Designing an antibody Fv against a HicA family toxin

The target is a HicA family toxin from a type II toxin-antitoxin system: MKVKKVKSVKDLLEANGWKYSRTKGDHAIYRKEGAPRSIPIPGKDNDEVAIGTLMSILRQAGLKESDFDKI

The starting design pairs these variable domains: VH: EVQLVESGAEVKKPGSSVKVSCKASGGSIRNSLITWVRQAPGQGLEWVGGFLPSMGIRNYAQKFQGRVTITADESTSTAYMELTSLTSEDTAVYYCARWDTEDGEGLDPWGQGTLVTVSS VL: DIQLTQSPSSLSASVGDRVTITCQASQDISNNLNWYQQKPGKAPNLLIYDADSLHTGVPSRFRGSGSGTDFTFTISSLQPEDIATYYCQQHYSDAFTFGQGTRLEIK

Computed backbone of the complex, before any changes:
Amino acid sequence: MKVKKVKSVKDLLEANGWKYSRTKGDHAIYRKEGAPRSIPIPGKDNDEVAIGTLMSILRQAGLKESDFDKI
Amino acid sequence: EVQLVESGAEVKKPGSSVKVSCKASGGSIRNSLITWVRQAPGQGLEWVGGFLPSMGIRNYAQKFQGRVTITADESTSTAYMELTSLTSEDTAVYYCARWDTEDGEGLDPWGQGTLVTVSS
Amino acid sequence: DIQLTQSPSSLSASVGDRVTITCQASQDISNNLNWYQQKPGKAPNLLIYDADSLHTGVPSRFRGSGSGTDFTFTISSLQPEDIATYYCQQHYSDAFTFGQGTRLEIK
């Protein structure tokens, strides 16, 4: 299994109904209609996502690592 | 519910090594970020490192690079932390903690802690 | 490494008081900050994750807020069982770090 790039995480969110909303500092903010909270994604598209950040993004999005296989 | 049970207290001489175990009950550790955190007497929490078996990712705090190895045996659901070249400054309670990649919110649960005493 | 500095290092408060603890990161860490409670002689417990989300089973008097570099932890009405040391922890980088801790006592 490989470390994920920020671009791959953004693609996963977009494939699951999350949309880019705005940038706050170095963070891309994603929102989904009906979701109570936005999801901040730190870093540039080619950066590797730290494991703690990845786990938190997936949990906030209601997704699992295996969902990367569907895109 | 997952519980973490650590090995018993140890007394070590300077220059020796210690290997602390952390057994998980109620599930596999394959998708768990197994984290070691220590606390010297009267001091705060200090992250030692972590290991995620499913991704093969090991990360260690810079001060422990070259002295610590974190491993896991998935067949027994047991993680290990080995710390070498011990000094009295390594005297601490060593906690294991789990962060599940599927539904974890943070480090939860924690083991009960293992006291390691380094003295001559 | 990302340094986390908590303020204050210790405090005393009365039952029913509002308690506020801050955590400042040495760089922008988004919302990647958790709060833990450690009672004397016990392992830490997770209270707040991702800056402002309450861990399951944690009483609603506990609250977190903030993003970027400045984070706040609040107990709205201090209870006797809240005597503990509180730690912030970041997971923004692969090298986790903890704040130095804030020891809370009851007057």
């Amino acid at each position: 299994m490989k470390v994920k790039k920020v671009k791959s995480v953004k693609d996963l969110l977009e494939a699951n109904g999350w949309k880019y909303s705005r940038t706050k500092g170095d963070h891309a903010i994603y929102r989904k209609e009906g979701a109570p909270r936005s999801i901040p994604i730190p870093g540039k598209d080619n950066d590797e996502v730290a494991i703690g950040t990845l786990m938190s993004i997936l949990r906030q999005a209601g997704l699992k690592e295996s969902d990367f296989d569907k895109i | 519910e997952v519980q973490l049970v650590e090995s018993g207290a140890e007394v070590k001489k300077p220059g020796s090594s210690v290997k602390v175990s952390c057994k998980a009950s109620g599930g596999s550790i394959r998708n768990s970020l197994i984290t070691w955190v220590r606390q010297a007497p009267g001091q705060g929490l200090e992250w030692v490192g972590g290991f995620l078996p499913s991704m093969g990712i090991r990360n260690y705090a810079q001060k422990f690079q070259g002295r610590v190895t974190i491993t896991a045996d998935e067949s027994t659901s047991t993680a290990y932390m080995e710390l070498t070249s011990l000094t009295s400054e390594d005297t601490a309670v060593y906690y294991c903690a789990r962060w599940d990649t599927e539904d974890g919110e943070g480090l939860d649960p924690w083991g009960q802690g293992t006291l390691v005493t380094v003295s001559s | 490494d990302i340094q986390l500095t908590q303020s204050p290092s210790s405090l005393s408060a009365s039952v029913g008081d509002r308690v506020t603890i801050t955590c400042q990161a040495s760089q922008d860490i988004s919302n990647n900050l958790n709060w833990y409670q450690q009672k004397p002689g016990k392992a830490p417990n997770l209270l707040i994750y991702d800056a402002d989300s309450l861990h399951t089973g944690v009483p609603s008097r506990f609250r977190g807020s903030g993003s970027g570099t400045d984070f706040t932890f609040t107990i709205s009405s201090l209870q006797p069982e809240d005597i503990a040391t509180y730690y912030c922890q970041q997971h923004y980088s692969d090298a986790f770090t903890f704040g130095q801790g804030t020891r809370l006592e009851i007057k």

The Fv sits on a helical stretch of the target running from I51 to Q60, and reaches neighbors including H27, R37, P42 and K64. Residues labeled heavy-chain or light-chain are the antibody's, numbered sequentially along each chain; all others are the target's. The structures and binding effects are computed estimates that only experiments could confirm.

1. Heavy-chain G104, in CDR-H3, only grazes R59. What happens with G104→W? Predicted binding is sharply reduced, and the starting design remains the running best. No reliable pose emerges, so there are no contacts to explain the loss, though the loop may struggle to accommodate so large a ring.

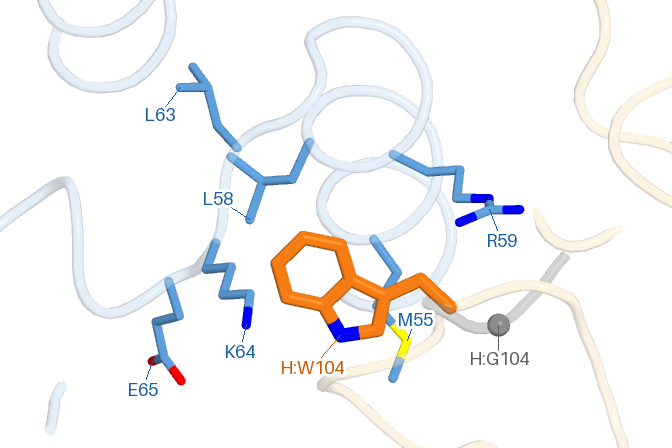
Heavy-chain G104→W near target M55, R59 and K64, with the old side chain gray, the new one orange and target residues blue. Each close-up shows one of several predicted models, with close polar atoms joined by dashes; the text counts only contacts that most of the models share.

2. How does heavy-chain G104→A fare at that same spot beside R59? Predicted binding is essentially unchanged, and glycine stays. Alanine also just brushes R59, so a methyl group seems to fit without adding anything useful.

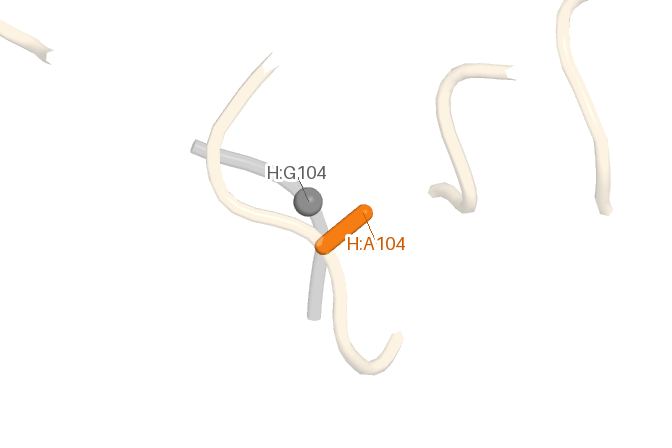
Heavy-chain G104→A, with no target residue close enough to be drawn.

3. Heavy-chain M55, in CDR-H2, rests against M1. What does the branched side chain of M55→L do? The score is about level, so methionine is retained. Leucine contacts K2 and I51 as well as M1, but heavy-chain E102 loses its salt bridge to K64 and heavy-chain E105 leaves R59. The gains and losses may cancel.

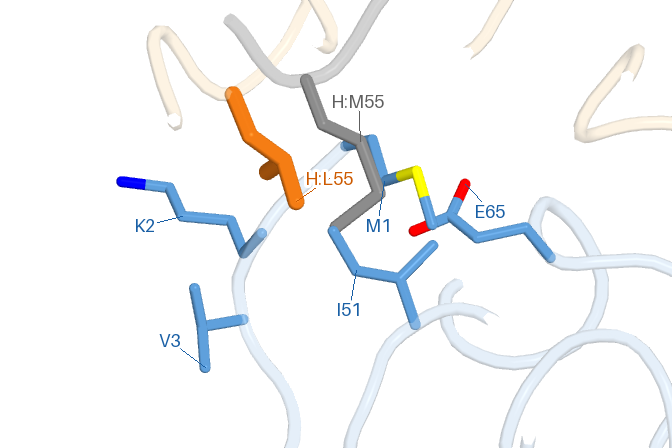
Heavy-chain M55→L with target M1, K2 and I51.

4. Heavy-chain T101, in CDR-H3, lies against the target's M55. Does removing a methyl group through T101→S matter? The design is predicted to bind more tightly and becomes the running best. Serine keeps the contact, while heavy-chain S54 gains a hydrogen bond to E65 and heavy-chain M55 meets L54. The smaller residue probably lets the neighboring loop settle closer.

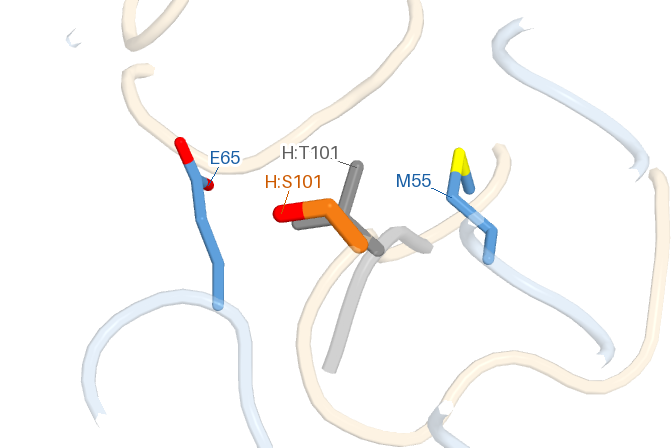
Heavy-chain T101→S with target M55 and E65.

5. Heavy-chain S54 now hydrogen-bonds to E65, and light-chain D52 forms a salt bridge with R37. What follows from making heavy-chain S54→M and light-chain D52→Q together? Predicted binding is reduced, and neither is kept. Methionine touches E65 without the hydrogen bond, and neutral glutamine hardly meets R37. Either lost polar interaction could be responsible.

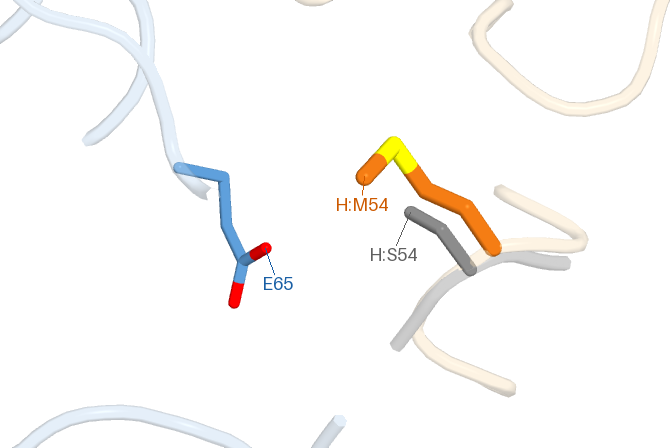
Heavy-chain S54→M with target E65.

6. Heavy-chain G104 still makes only glancing contact with R59. What about the long, charged side chain of G104→R? This is predicted to weaken binding, so glycine stays. Arginine lies against the target's M55, L58 and R59 and hydrogen-bonds to the L63 backbone, yet those contacts bring no net benefit. Crowding would fit both this result and tryptophan's, and positive charge beside R59 may add a cost.

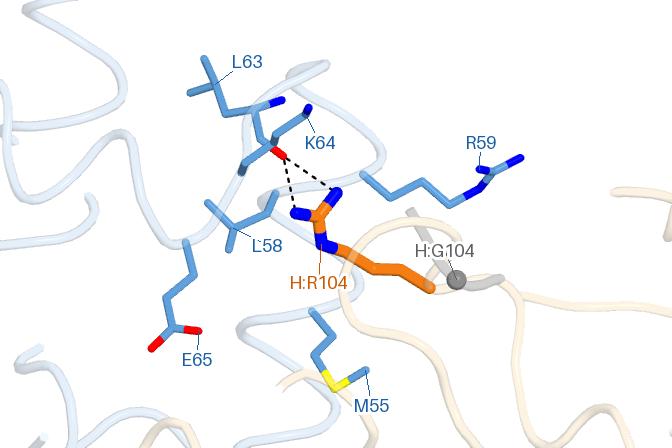
Heavy-chain G104→R with target M55, L58, R59 and L63.

7. Light-chain S30, in CDR-L1, skims H27 and P40. How does the hydrophobic S30→I compare? Predicted binding is improved, and the change joins the running best. Isoleucine nestles against H27, P40 and P42. Covering these rings with a nonpolar side chain apparently outweighs a hydrogen bond lost between the light-chain H91 backbone and T53.

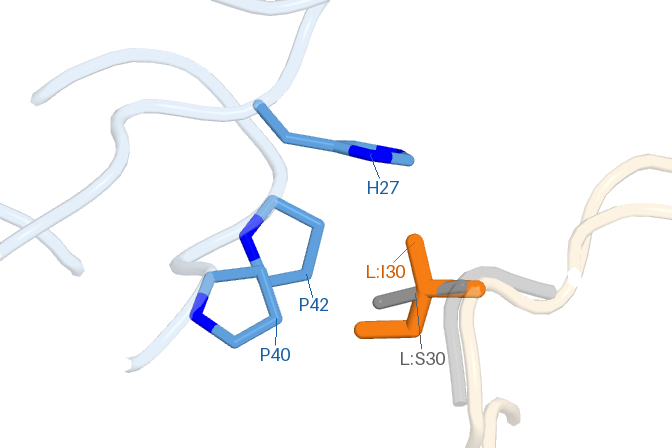
Light-chain S30→I with target H27, P40 and P42.

8. In CDR-L3, light-chain Y92 leans on P42 and hydrogen-bonds to T53 through its backbone, while light-chain D94 touches A50. What comes of combining Y92→R and D94→N? The pair is superior by the score, and both are carried forward. Arginine preserves tyrosine's contacts, and asparagine stays on A50 while hydrogen-bonding to the I51 backbone. Light-chain H91 loses its bond to G52, but contacts with I51 and T53 appear elsewhere. The added bond or the shift in charge may help, though the credit cannot be divided between the changes.

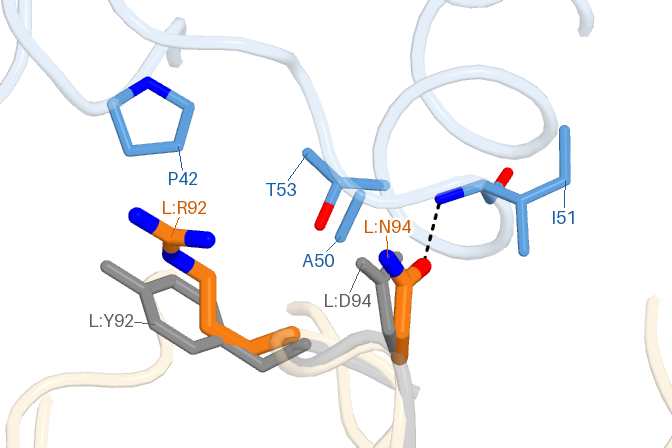
Light-chain Y92→R and D94→N with target P42, A50, I51 and T53.

9. Light-chain R92 now holds the P42 contact and the backbone bond to T53. Can the short, nonpolar side chain of R92→V do the same work? The design is predicted to bind more weakly, and arginine is retained. Valine scarcely reaches P42, A50 or T53, and other contacts with I51, G52 and T53 disappear. Length seems to matter here, since both tyrosine and arginine span the gap to P42.

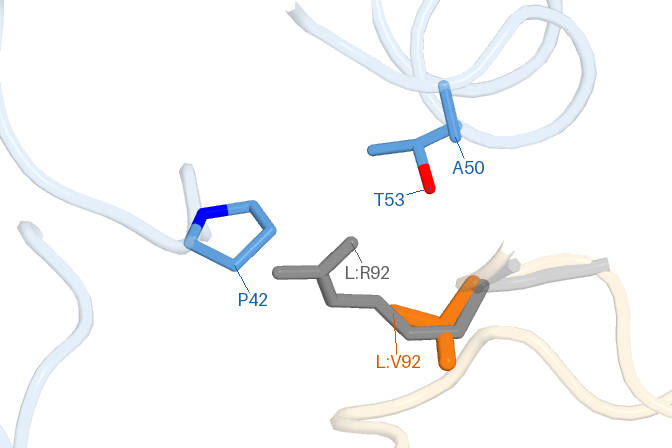
Light-chain R92→V with target P42, A50 and T53.

10. Light-chain S53, in CDR-L2, is only faintly in touch with R37. What if S53→A removes its hydroxyl? Predicted binding is about the same, and the running best keeps serine. Alanine is just as loosely placed, and heavy-chain E102 regains its K64 salt bridge without evident benefit. The hydroxyl appears to contribute little.

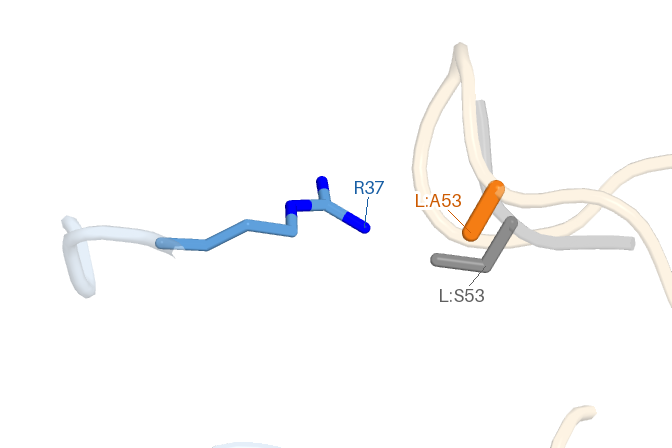
Light-chain S53→A with target R37.

11. Light-chain Y49, a framework residue, lies against R59. What is the effect of enlarging its ring with Y49→W? The change is predicted to strengthen binding and enters the running best. Tryptophan stays on R59, where its broader face may suit arginine's flat, charged end. Heavy-chain N31 and the heavy-chain S101 backbone also gain hydrogen bonds to E65, although some packing on the target's I51 and M55 is lost. Part of the benefit may therefore come from reseating the Fv.

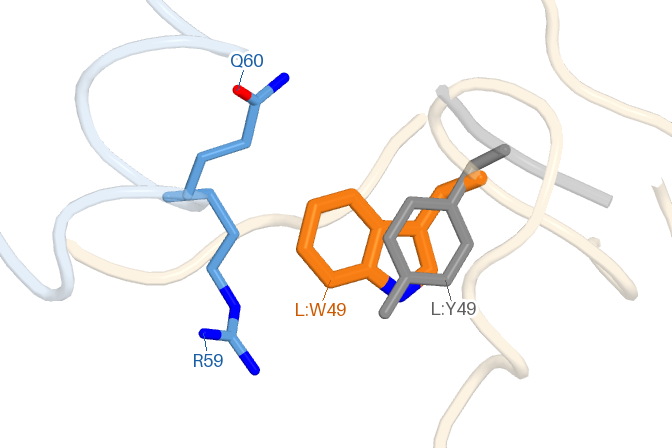
Light-chain Y49→W with target R59 and Q60.

12. Heavy-chain L33, in CDR-H1, now barely reaches the target's I51 and M55. Where does L33→Y leave the design? Predicted binding is roughly unchanged, so leucine stays. Tyrosine sits against both residues, and light-chain W49 adds contact with Q60. The contacts do not explain why this extra packing brings no gain.

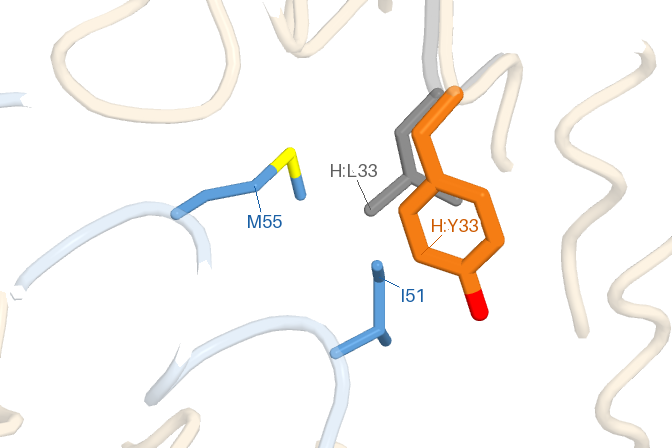
Heavy-chain L33→Y with target I51 and M55.

13. Light-chain R92 still rests on P42, with its backbone bonded to T53. How does reversing its charge with R92→D turn out? The design is inferior by the score and is set aside. Aspartate loses P42 and only grazes A50 and T53. Some packing appears elsewhere, but heavy-chain S54 and the heavy-chain S101 backbone lose their bonds to E65. As with valine, short reach is a likely cause, and charge may contribute.

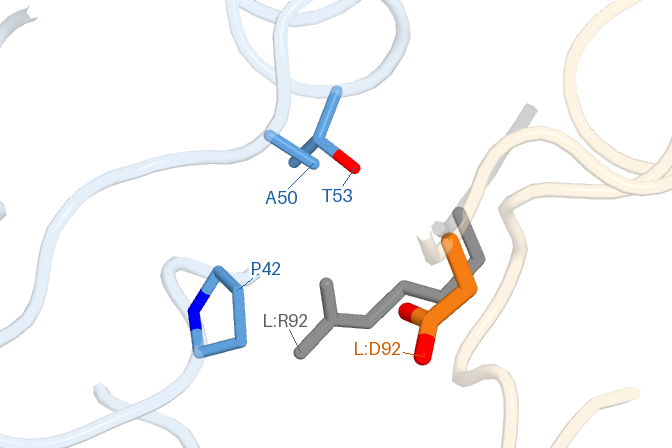
Light-chain R92→D with target P42, A50 and T53.

14. Light-chain N32, in CDR-L1, touches T53 and hydrogen-bonds to it. What happens when N32→G removes the side chain? Predicted binding holds about steady, and asparagine remains. Glycine makes no lasting target contact, and light-chain bonds to H27 and S56 also vanish. New packing by heavy-chain L33 on I51 and light-chain I30 on P40 may compensate.

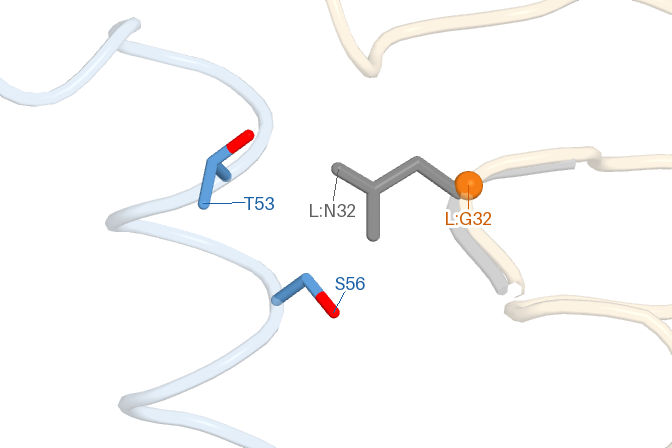
Light-chain N32→G with target T53 and S56.

15. Light-chain W49 lies on R59, and light-chain R92 contacts P42 and T53. What results from W49→Y together with R92→E? Predicted binding is greatly reduced, and both are discarded. Tyrosine still meets R59, but the E65 hydrogen bonds that arrived with tryptophan are gone. Glutamate keeps the backbone bond to T53 yet loses P42, despite being longer than aspartate. Both changes plausibly contribute, since one undoes round 11 and the other echoes round 13.

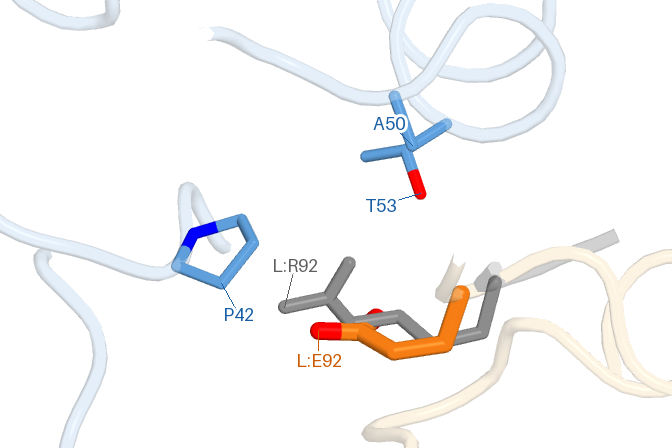
Light-chain R92→E with target P42, A50 and T53.

The best design overall is the one from round 11, carrying heavy-chain T101→S and light-chain S30→I, Y49→W, Y92→R and D94→N. It is predicted to bind far more tightly than the start, with a confidently modeled interface: VH: EVQLVESGAEVKKPGSSVKVSCKASGGSIRNSLITWVRQAPGQGLEWVGGFLPSMGIRNYAQKFQGRVTITADESTSTAYMELTSLTSEDTAVYYCARWDSEDGEGLDPWGQGTLVTVSS VL: DIQLTQSPSSLSASVGDRVTITCQASQDIINNLNWYQQKPGKAPNLLIWDADSLHTGVPSRFRGSGSGTDFTFTISSLQPEDIATYYCQQHRSNAFTFGQGTRLEIK

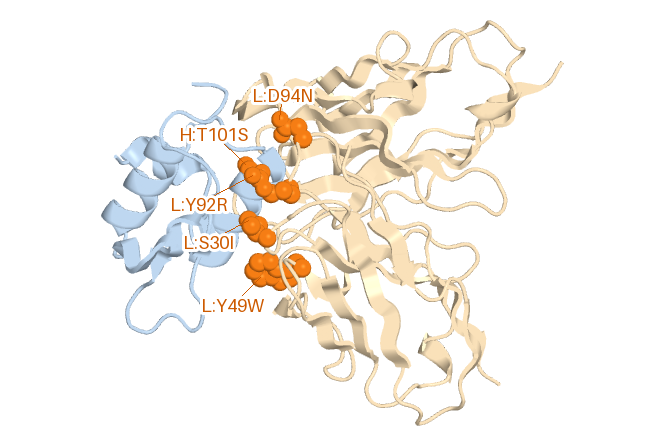
The whole final complex, with the target pale blue, the binder pale orange and side chains that differ from the start as orange spheres.

What does this target want from a binder? The predictions favor a hydrophobic side chain at light-chain 30 for H27 and P42, a broad aromatic ring at light-chain 49 for R59, and a long side chain such as arginine at light-chain 92 for P42. That arginine is favored in company with light-chain N94, which bonds to the I51 backbone. They also favor a small serine at heavy-chain 101, which joins heavy-chain N31 and S54 in hydrogen-bonding to E65.

In the model, heavy-chain W99 and light-chain H91 and F96 cover the helix around G52, while acidic heavy-chain E105 and light-chain D52 pair with R59 and R37. The predictions argue against bulk at heavy-chain 104, short or acidic residues at light-chain 92, and giving up the polar contacts of heavy-chain S54 and light-chain D52 together. Added contact alone, as at heavy-chain 33 and 104, does not ensure better predicted binding.